The target is 5-hydroxyisourate hydrolase from Pseudomonadota.

Target sequence: MSGSGRLTTHVLDTTHGRPGAGIAVTLYRIDGERRERLTQTRTNADGRCDAPLLAGADLTPGVYELVFEAGDYFRASGLEIVEPAFLDVVPIRFGVANADQHYHVPLLVSPYSYSTYRGS

Starting nanobody, numbered sequentially along the chain: QLQLVESGGGLVQPGGSLRLSCEASGFTDRILDMGWYRQAPGKQRELVAFIDRDGNTEYADSVKGRFTISRDNAKNTVYLQMNSLRPEDTAIYYCAAVGDENYRVHLYWGKGTPVTVSS

Folding the sequences together gives this model.
């Protein structure tokens, strides 16, 4: 029997009004004080990952954290960034209660602001 | 399908004011953020101002203190009050809306409204 849930993300660069392409994304499983890296990838040209970050049996109930290297992304875009960057590494911690669901955790990001939500 | 219609652009003297409006229509129940971008000839499109559903705002440094974004969620309309206009504000101004549908972030664009600041 295969699970039906998946975990995905999508990055929008609100400064330039375009997908956040090539941003480094790391996914962790959180268990108390333990932090286990599950995968590390980069967004594609559309600001998404080519495959779900987790799918099927790999997605289980629990606490996860996505970590986005936003500062590196904006520096590579040619923006002048005052150091240390206000938003350099952006972590998003979230819970998965029902592993049969699609959890979509996008990032809207600029050098000075970010937001996330559970997408559908 | 979501559609964005801008109005209020035109020709204005330096130091003058304009108010831009953008009304969203169609499948508006999934709109999250709205905002304004601008593009001058030969330049990249840049953010001017952005506003989320709760009224939190972000402004480009170049317009802070001069421009004010506001939003009427009931009318699905975003406004940009532009005061103390300068020649460098000359650009095509695009309304933008962020929607979430089919597990994707969508950025929708209006056709743009030209603003010229010239003596």
């Amino acid at each position: 029997m295969s699970g039906s849930g998946r975990l995905t993300t999508h990055v929008l660069d609100t400064t330039h009004g375009r997908p956040g392409a090539g941003i480094a994304v790391t996914l962790y499983r959180i268990d108390g004080e333990r932090r286990e890296r599950l995968t590390q990838t980069r967004t594609n040209a559309d600001g998404r990952c080519d495959a779900p970050l987790l799918a099927g049996a790999d997605l289980t109930p629990g606490v996860y954290e996505l970590v986005f290297e936003a500062g590196d992304y904006f520096r590579a875009s040619g923006l002048e960034i005052v150091e240390p960057a206000f938003l350099d590494v952006v972590p998003i911690r979230f819970g998965v209660a029902n592993a049969d669901q699609h959890y979509h955790v996008p990032l809207l990001v600029s050098p000075y602001s970010y937001s996330t939500y559970r997408g559908s | 399908q979501l559609q964005l219609v801008e109005s209020g652009g035109g020709l204005v003297q330096p130091g003058g004011s304009l108010r831009l409006s953008c009304e969203a229509s169609g499948f508006t129940d999934r709109i999250l953020d709205m905002g304004w971008y601008r593009q001058a000839p030969g330049k990249q499109r840049e953010l001017v101002a952005f506003i989320d559903r709760d009224g939190n705002t972000e402004y480009a440094d170049s317009v802070k203190g001069r421009f004010t974004i506001s939003r009427d969620n009931a009318k699905n309309t975003v406004y940009l009050q532009m005061n103390s206009l300068r020649p460098e504000d000359t650009a095509i101004y695009y309304c933008a809306a962020v929607g979430d549908e089919n597990y994707r972030v969508h950025l929708y664009w209006g056709k743009g409204t030209p603003v010229t600041v010239s003596s």

All structures and binding effects here are computed from modelled interfaces, not measured.

## Step 1: Y103F

The binder's Tyr103, in CDR3, rests against target His102, His104, Gly119 and Ser120, and its backbone hydrogen-bonds to His104 and Ser120. Y103F removes its hydroxyl. Predicted affinity is essentially unchanged, so the starting design remains the current lead. Phenylalanine loses the Ser120 bond but keeps the packing, suggesting that the hydroxyl adds little.

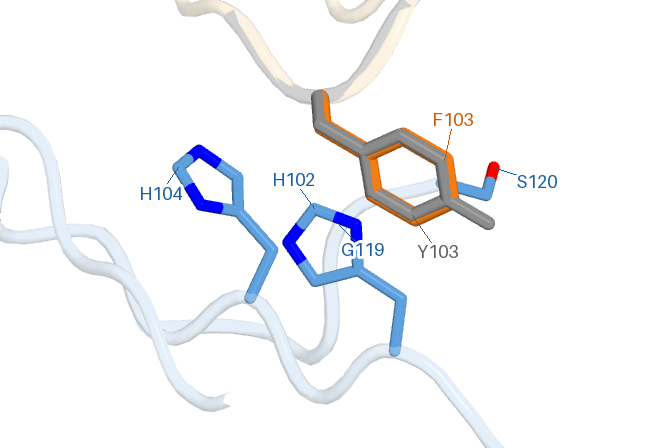
Y103F, with the old side chain gray, the new one orange, and target His102, His104, Gly119 and Ser120 blue. The close-ups each come from a single predicted structure, whose polar contacts are dashed; the text counts only contacts that most of the models share.

## Step 2: Y103A

Y103A removes the whole ring from the same site. Predicted affinity decreases sharply. Alanine preserves the backbone hydrogen bonds but packs only against target His104, so the ring's broad contact probably matters.

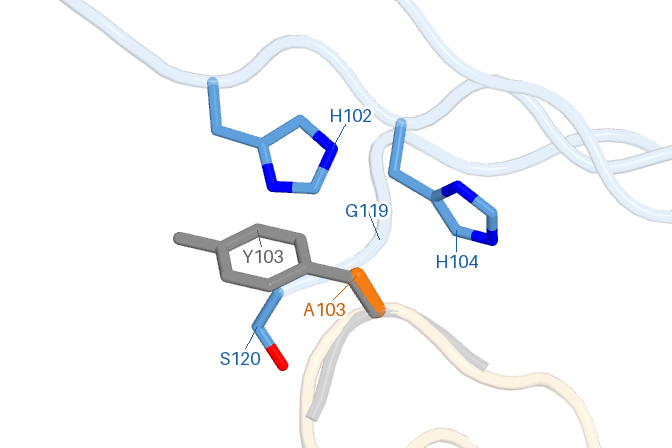
Y103A beside target His102, His104, Gly119 and Ser120.

## Step 3: V105H

The binder's Val105, in CDR3, nestles against target His10, Leu12 and Pro106, with a backbone hydrogen bond to His10. V105H introduces an imidazole ring. The edit is expected to reduce affinity greatly. No reliable bound arrangement emerges, perhaps because this partly hydrophobic site cannot accommodate a larger, polar side chain.

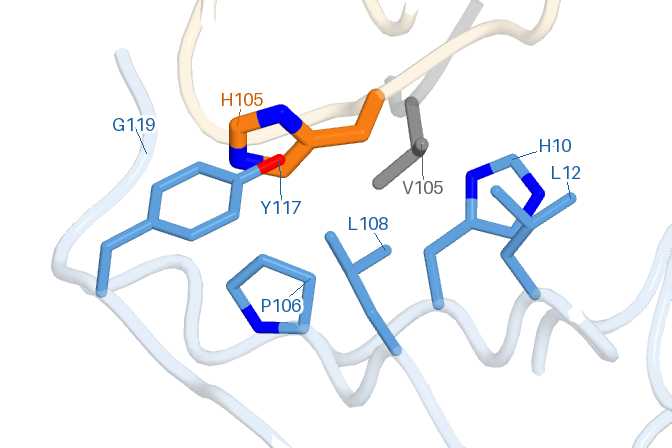
V105H laid onto the earlier design's pose, near target His10, Leu12 and Pro106.

## Step 4: L32M

In CDR1, the binder's Leu32 lies against target Tyr117. L32M trades its branched side chain for a longer, flexible one. Predicted affinity increases, and this variant becomes the current lead. Methionine touches the same tyrosine, so the contacts alone do not explain the gain, though a pliable, sulfur-containing chain may fit the ring better.

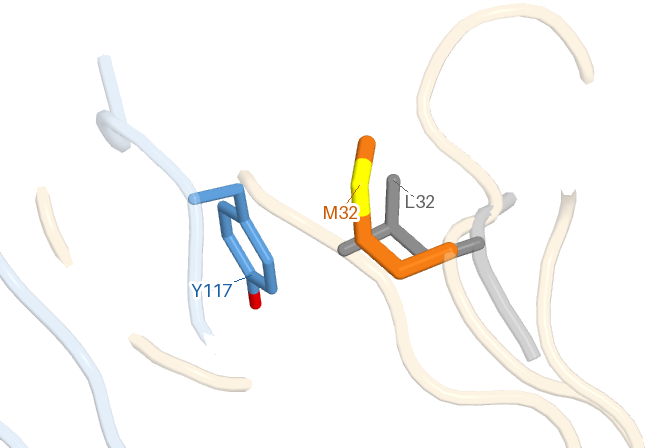
L32M next to target Tyr117.

## Step 5: D100H

The binder's Asp100, in CDR3, contacts target Tyr117 and Gly119 and hydrogen-bonds to Ser120, including its backbone. D100H replaces the carboxylate with a ring. The predicted effect is strongly negative. Histidine retains only the Gly119 contact, and binder Leu47, Tyr103 and Val105 also lose packing. The Ser120 bonds may help seat the wider interface.

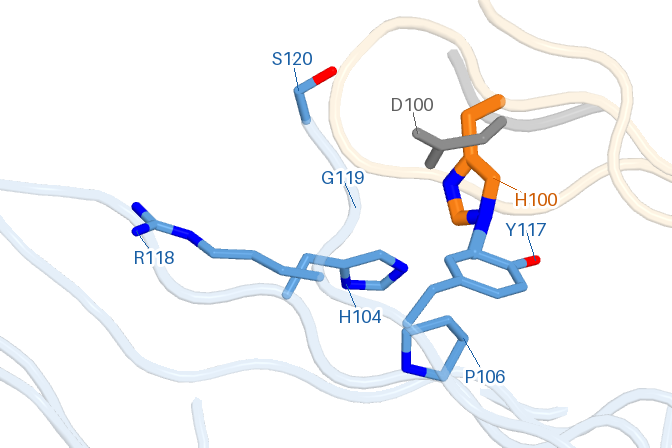
D100H among target Tyr117, Arg118, Gly119 and Ser120.

## Step 6: V105Y

In the current lead, binder Val105 touches target Leu108 as well as His10, Leu12 and Pro106. V105Y puts a large aromatic group here. By the model, the variant is far less likely to bind. Its placement is uncertain, as with histidine, which points to limited room.

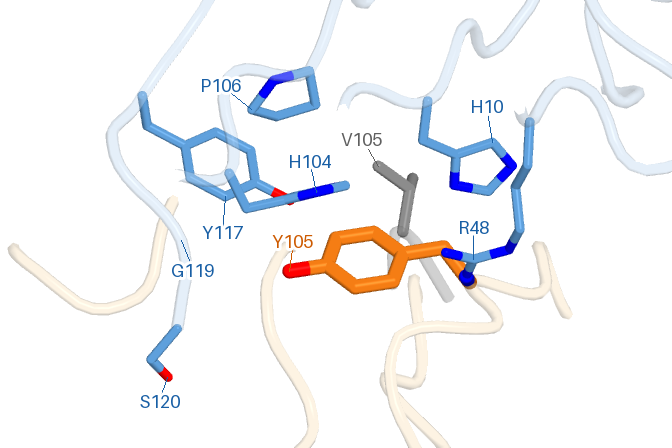
V105Y with target His10, His104, Pro106 and Tyr117.

## Step 7: N102D

The binder's Asn102, in CDR3, shares a backbone-to-backbone hydrogen bond with target Ser120. N102D adds negative charge with little change in shape. The edit is predicted to boost binding and joins L32M in the current lead. Aspartate only grazes Ser120 in this model, leaving the gain unexplained by direct contacts.

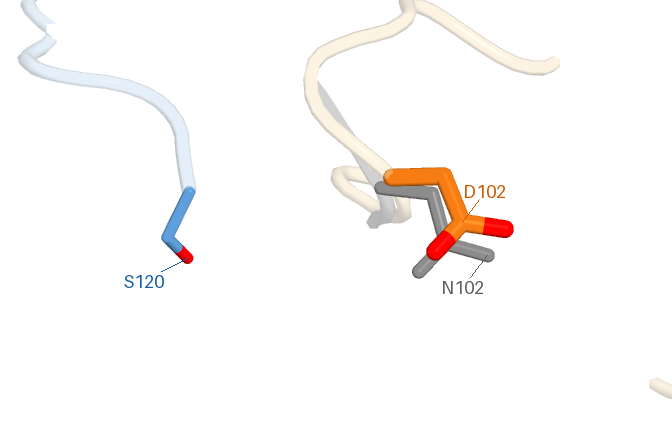
N102D near target Ser120.

## Step 8: D100F

D100F puts a hydrophobic ring where binder Asp100 meets target Tyr117, Gly119 and Ser120. Predicted affinity decreases steeply. The model finds no convincing complex, plausibly because phenylalanine adds bulk and cannot replace the carboxylate's hydrogen bonds.

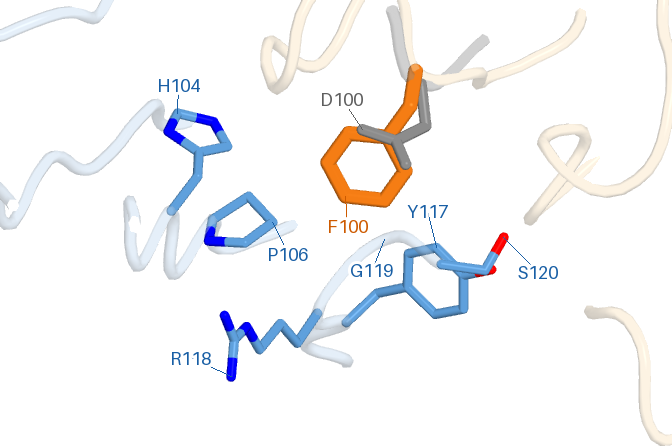
D100F alongside target Tyr117, Gly119 and Ser120.

## Step 9: Y103S

Y103S substitutes a small polar side chain for the binder ring lying against target His102, His104, Gly119 and Ser120. This is predicted to diminish binding severely. Serine hydrogen-bonds to His102 and the Ser120 backbone, but packs only against His104, and binder Val105 loses touch with target Leu108. Polar bonds apparently cannot make up for the ring.

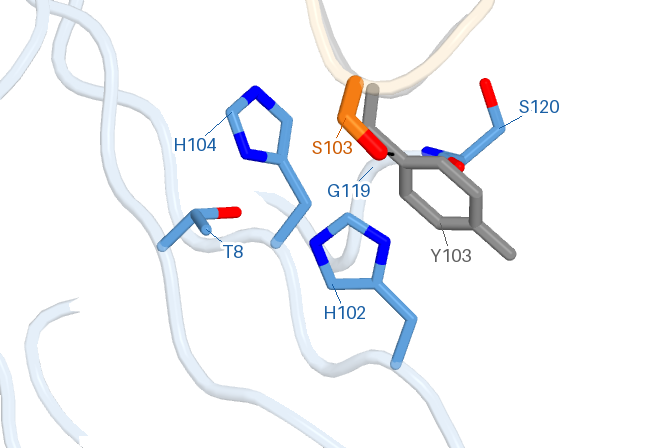
Y103S with target His102, His104, Gly119 and Ser120.

## Step 10: E101K

The binder's Glu101, in CDR3, only brushes target Ser120. E101K reverses its charge. The predicted effect is positive, and the current lead now carries L32M, N102D and E101K.

Lysine's contact with Ser120 is just as faint. Elsewhere, binder Arg30 gains a hydrogen bond to the backbone of target Arg118, while binder Val98 loses contact with target Leu12. The benefit may be indirect, through altered charge or loop position.

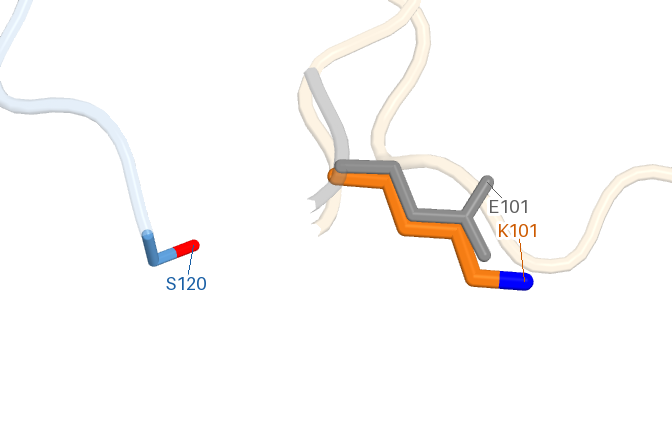
E101K beside target Ser120.

## Step 11: K101T

K101T replaces that lysine, at the fringe of target Ser120, with a small neutral residue. Predicted affinity holds about steady, and the current lead keeps lysine. Threonine also makes little contact, suggesting that the previous gain comes more from removing glutamate than from adding positive charge.

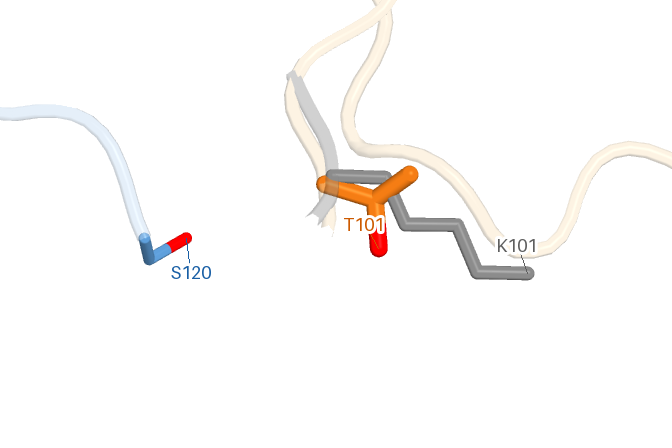
K101T near target Ser120.

## Step 12: R30K

The binder's Arg30, in CDR1, hydrogen-bonds to the backbone of target Arg118. R30K keeps the charge but shortens the reach. The predicted effect is roughly neutral, so arginine stays. Lysine has no consistent target contact, implying that this bond is dispensable and is unlikely to explain the benefit of E101K.

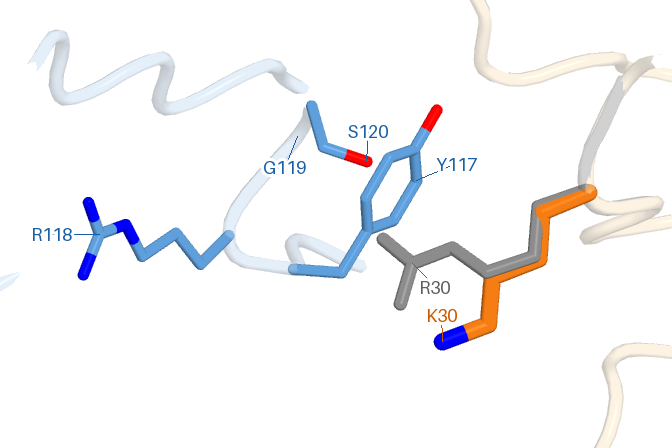
R30K with target Tyr117, Arg118, Gly119 and Ser120.

## Step 13: D100Y

D100Y offers a hydroxyl-bearing ring where binder Asp100 touches target Tyr117 and Gly119 and bonds to Ser120. The edit is expected to reduce affinity drastically. No dependable binding geometry results. Tyrosine can form hydrogen bonds, but its hydroxyl probably sits too far out to stand in for aspartate.

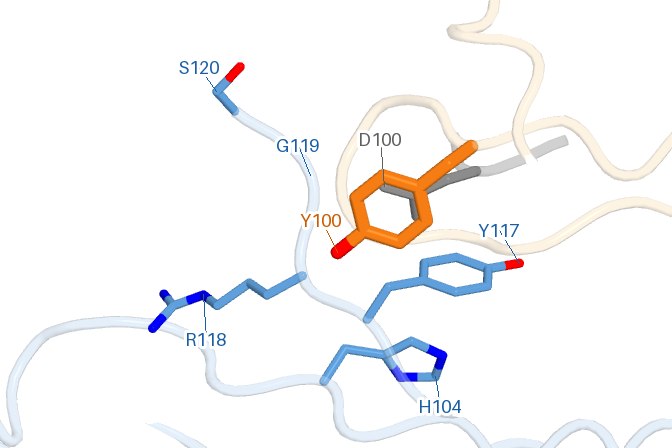
D100Y among target Tyr117, Gly119 and Ser120.

## Step 14: E58H

In CDR2, binder Glu58 hydrogen-bonds to target Ser110 and leans against Ser113. E58H exchanges it for a shorter, mostly neutral side chain. The variant is much less likely to bind, by the model. It cannot be placed with confidence, perhaps because histidine lacks the reach or charge to engage Ser110.

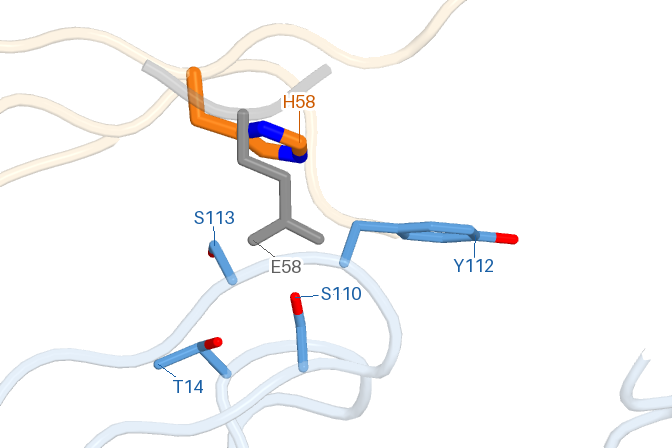
E58H beside target Thr14, Ser110, Tyr112 and Ser113.

## Step 15: V105L

V105L adds a carbon to the binder side chain lodged among target His10, Leu12, Pro106 and Leu108. Predicted affinity decreases, though less than with the rings.

Leucine keeps those contacts and also reaches target Tyr117. Binder Glu58 gains a hydrogen bond to target Ser113, and target Leu12 regains binder Val98 but loses binder Leu107. Added contacts need not mean a better fit: even modest extra bulk may shift the loop unfavorably.

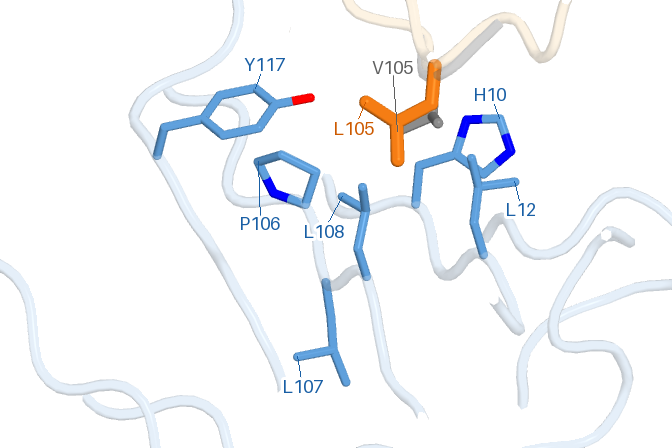
V105L amid target His10, Leu12, Pro106, Leu108 and Tyr117.

## Step 16: D100S

D100S places a small, neutral, polar residue where binder Asp100 engages target Tyr117, Gly119 and Ser120. The edit is predicted to diminish binding greatly. Serine keeps only the Tyr117 contact, and binder Val105 loses target Leu108. Bulk alone therefore seems insufficient to explain the losses at position 100, where every replacement removes the carboxylate.

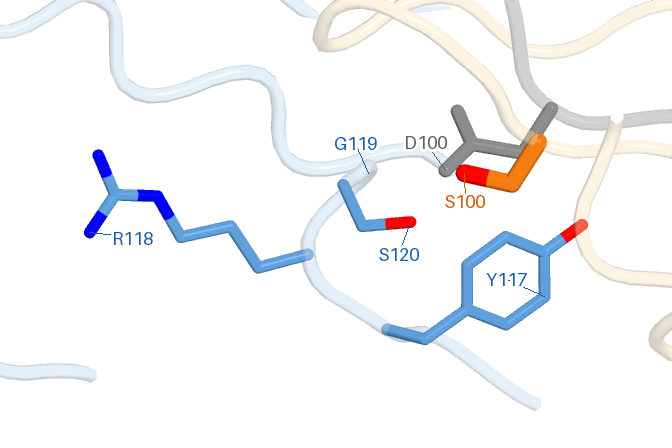
D100S next to target Tyr117, Arg118, Gly119 and Ser120.

## Step 17: E58F

E58F brings a nonpolar ring to the spot where binder Glu58 meets target Ser110 and Ser113. The predicted effect is large and negative. The model settles on no reliable complex. Together with E58H, this suggests that these serines prefer a flexible hydrogen-bond acceptor to a ring.

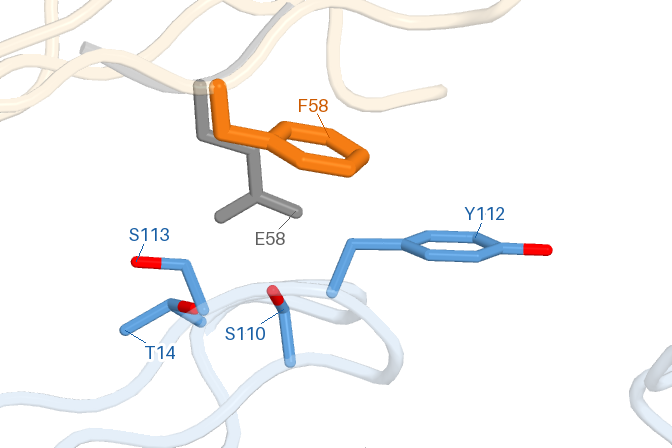
E58F with target Thr14, Ser110, Tyr112 and Ser113.

## The final design

The best design combines L32M, E101K and N102D, and its predicted affinity is far higher than that of the start.

Final sequence: QLQLVESGGGLVQPGGSLRLSCEASGFTDRIMDMGWYRQAPGKQRELVAFIDRDGNTEYADSVKGRFTISRDNAKNTVYLQMNSLRPEDTAIYYCAAVGDKDYRVHLYWGKGTPVTVSS

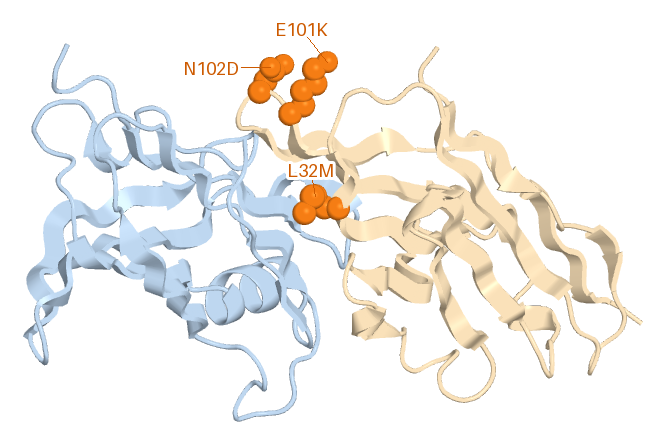
The final complex, with the target pale blue, the binder pale orange and the side chains that differ from the start as orange spheres.

## What the predictions favor

The confidently modelled final interface relies heavily on CDR3. The predictions favor aspartate at binder position 100 to hydrogen-bond with target Ser120, tyrosine or phenylalanine at 103 to cover target His102 and His104, and compact valine at 105 to fit among target His10, Leu12, Pro106 and Leu108. In CDR2, they favor glutamate at 58, facing target Ser110. Binder framework residues Tyr37, Leu47 and Trp109 add contacts around target Thr14, Thr15 and Gly17, though no edit tests them.

The predicted gains lie around this core: methionine at binder position 32 against target Tyr117, aspartate at 102, and lysine or threonine rather than glutamate at 101. Position 30 accepts arginine or lysine. The predictions argue against removing the carboxylate at 100, putting a ring at 58, losing the ring at 103 or enlarging the side chain at 105.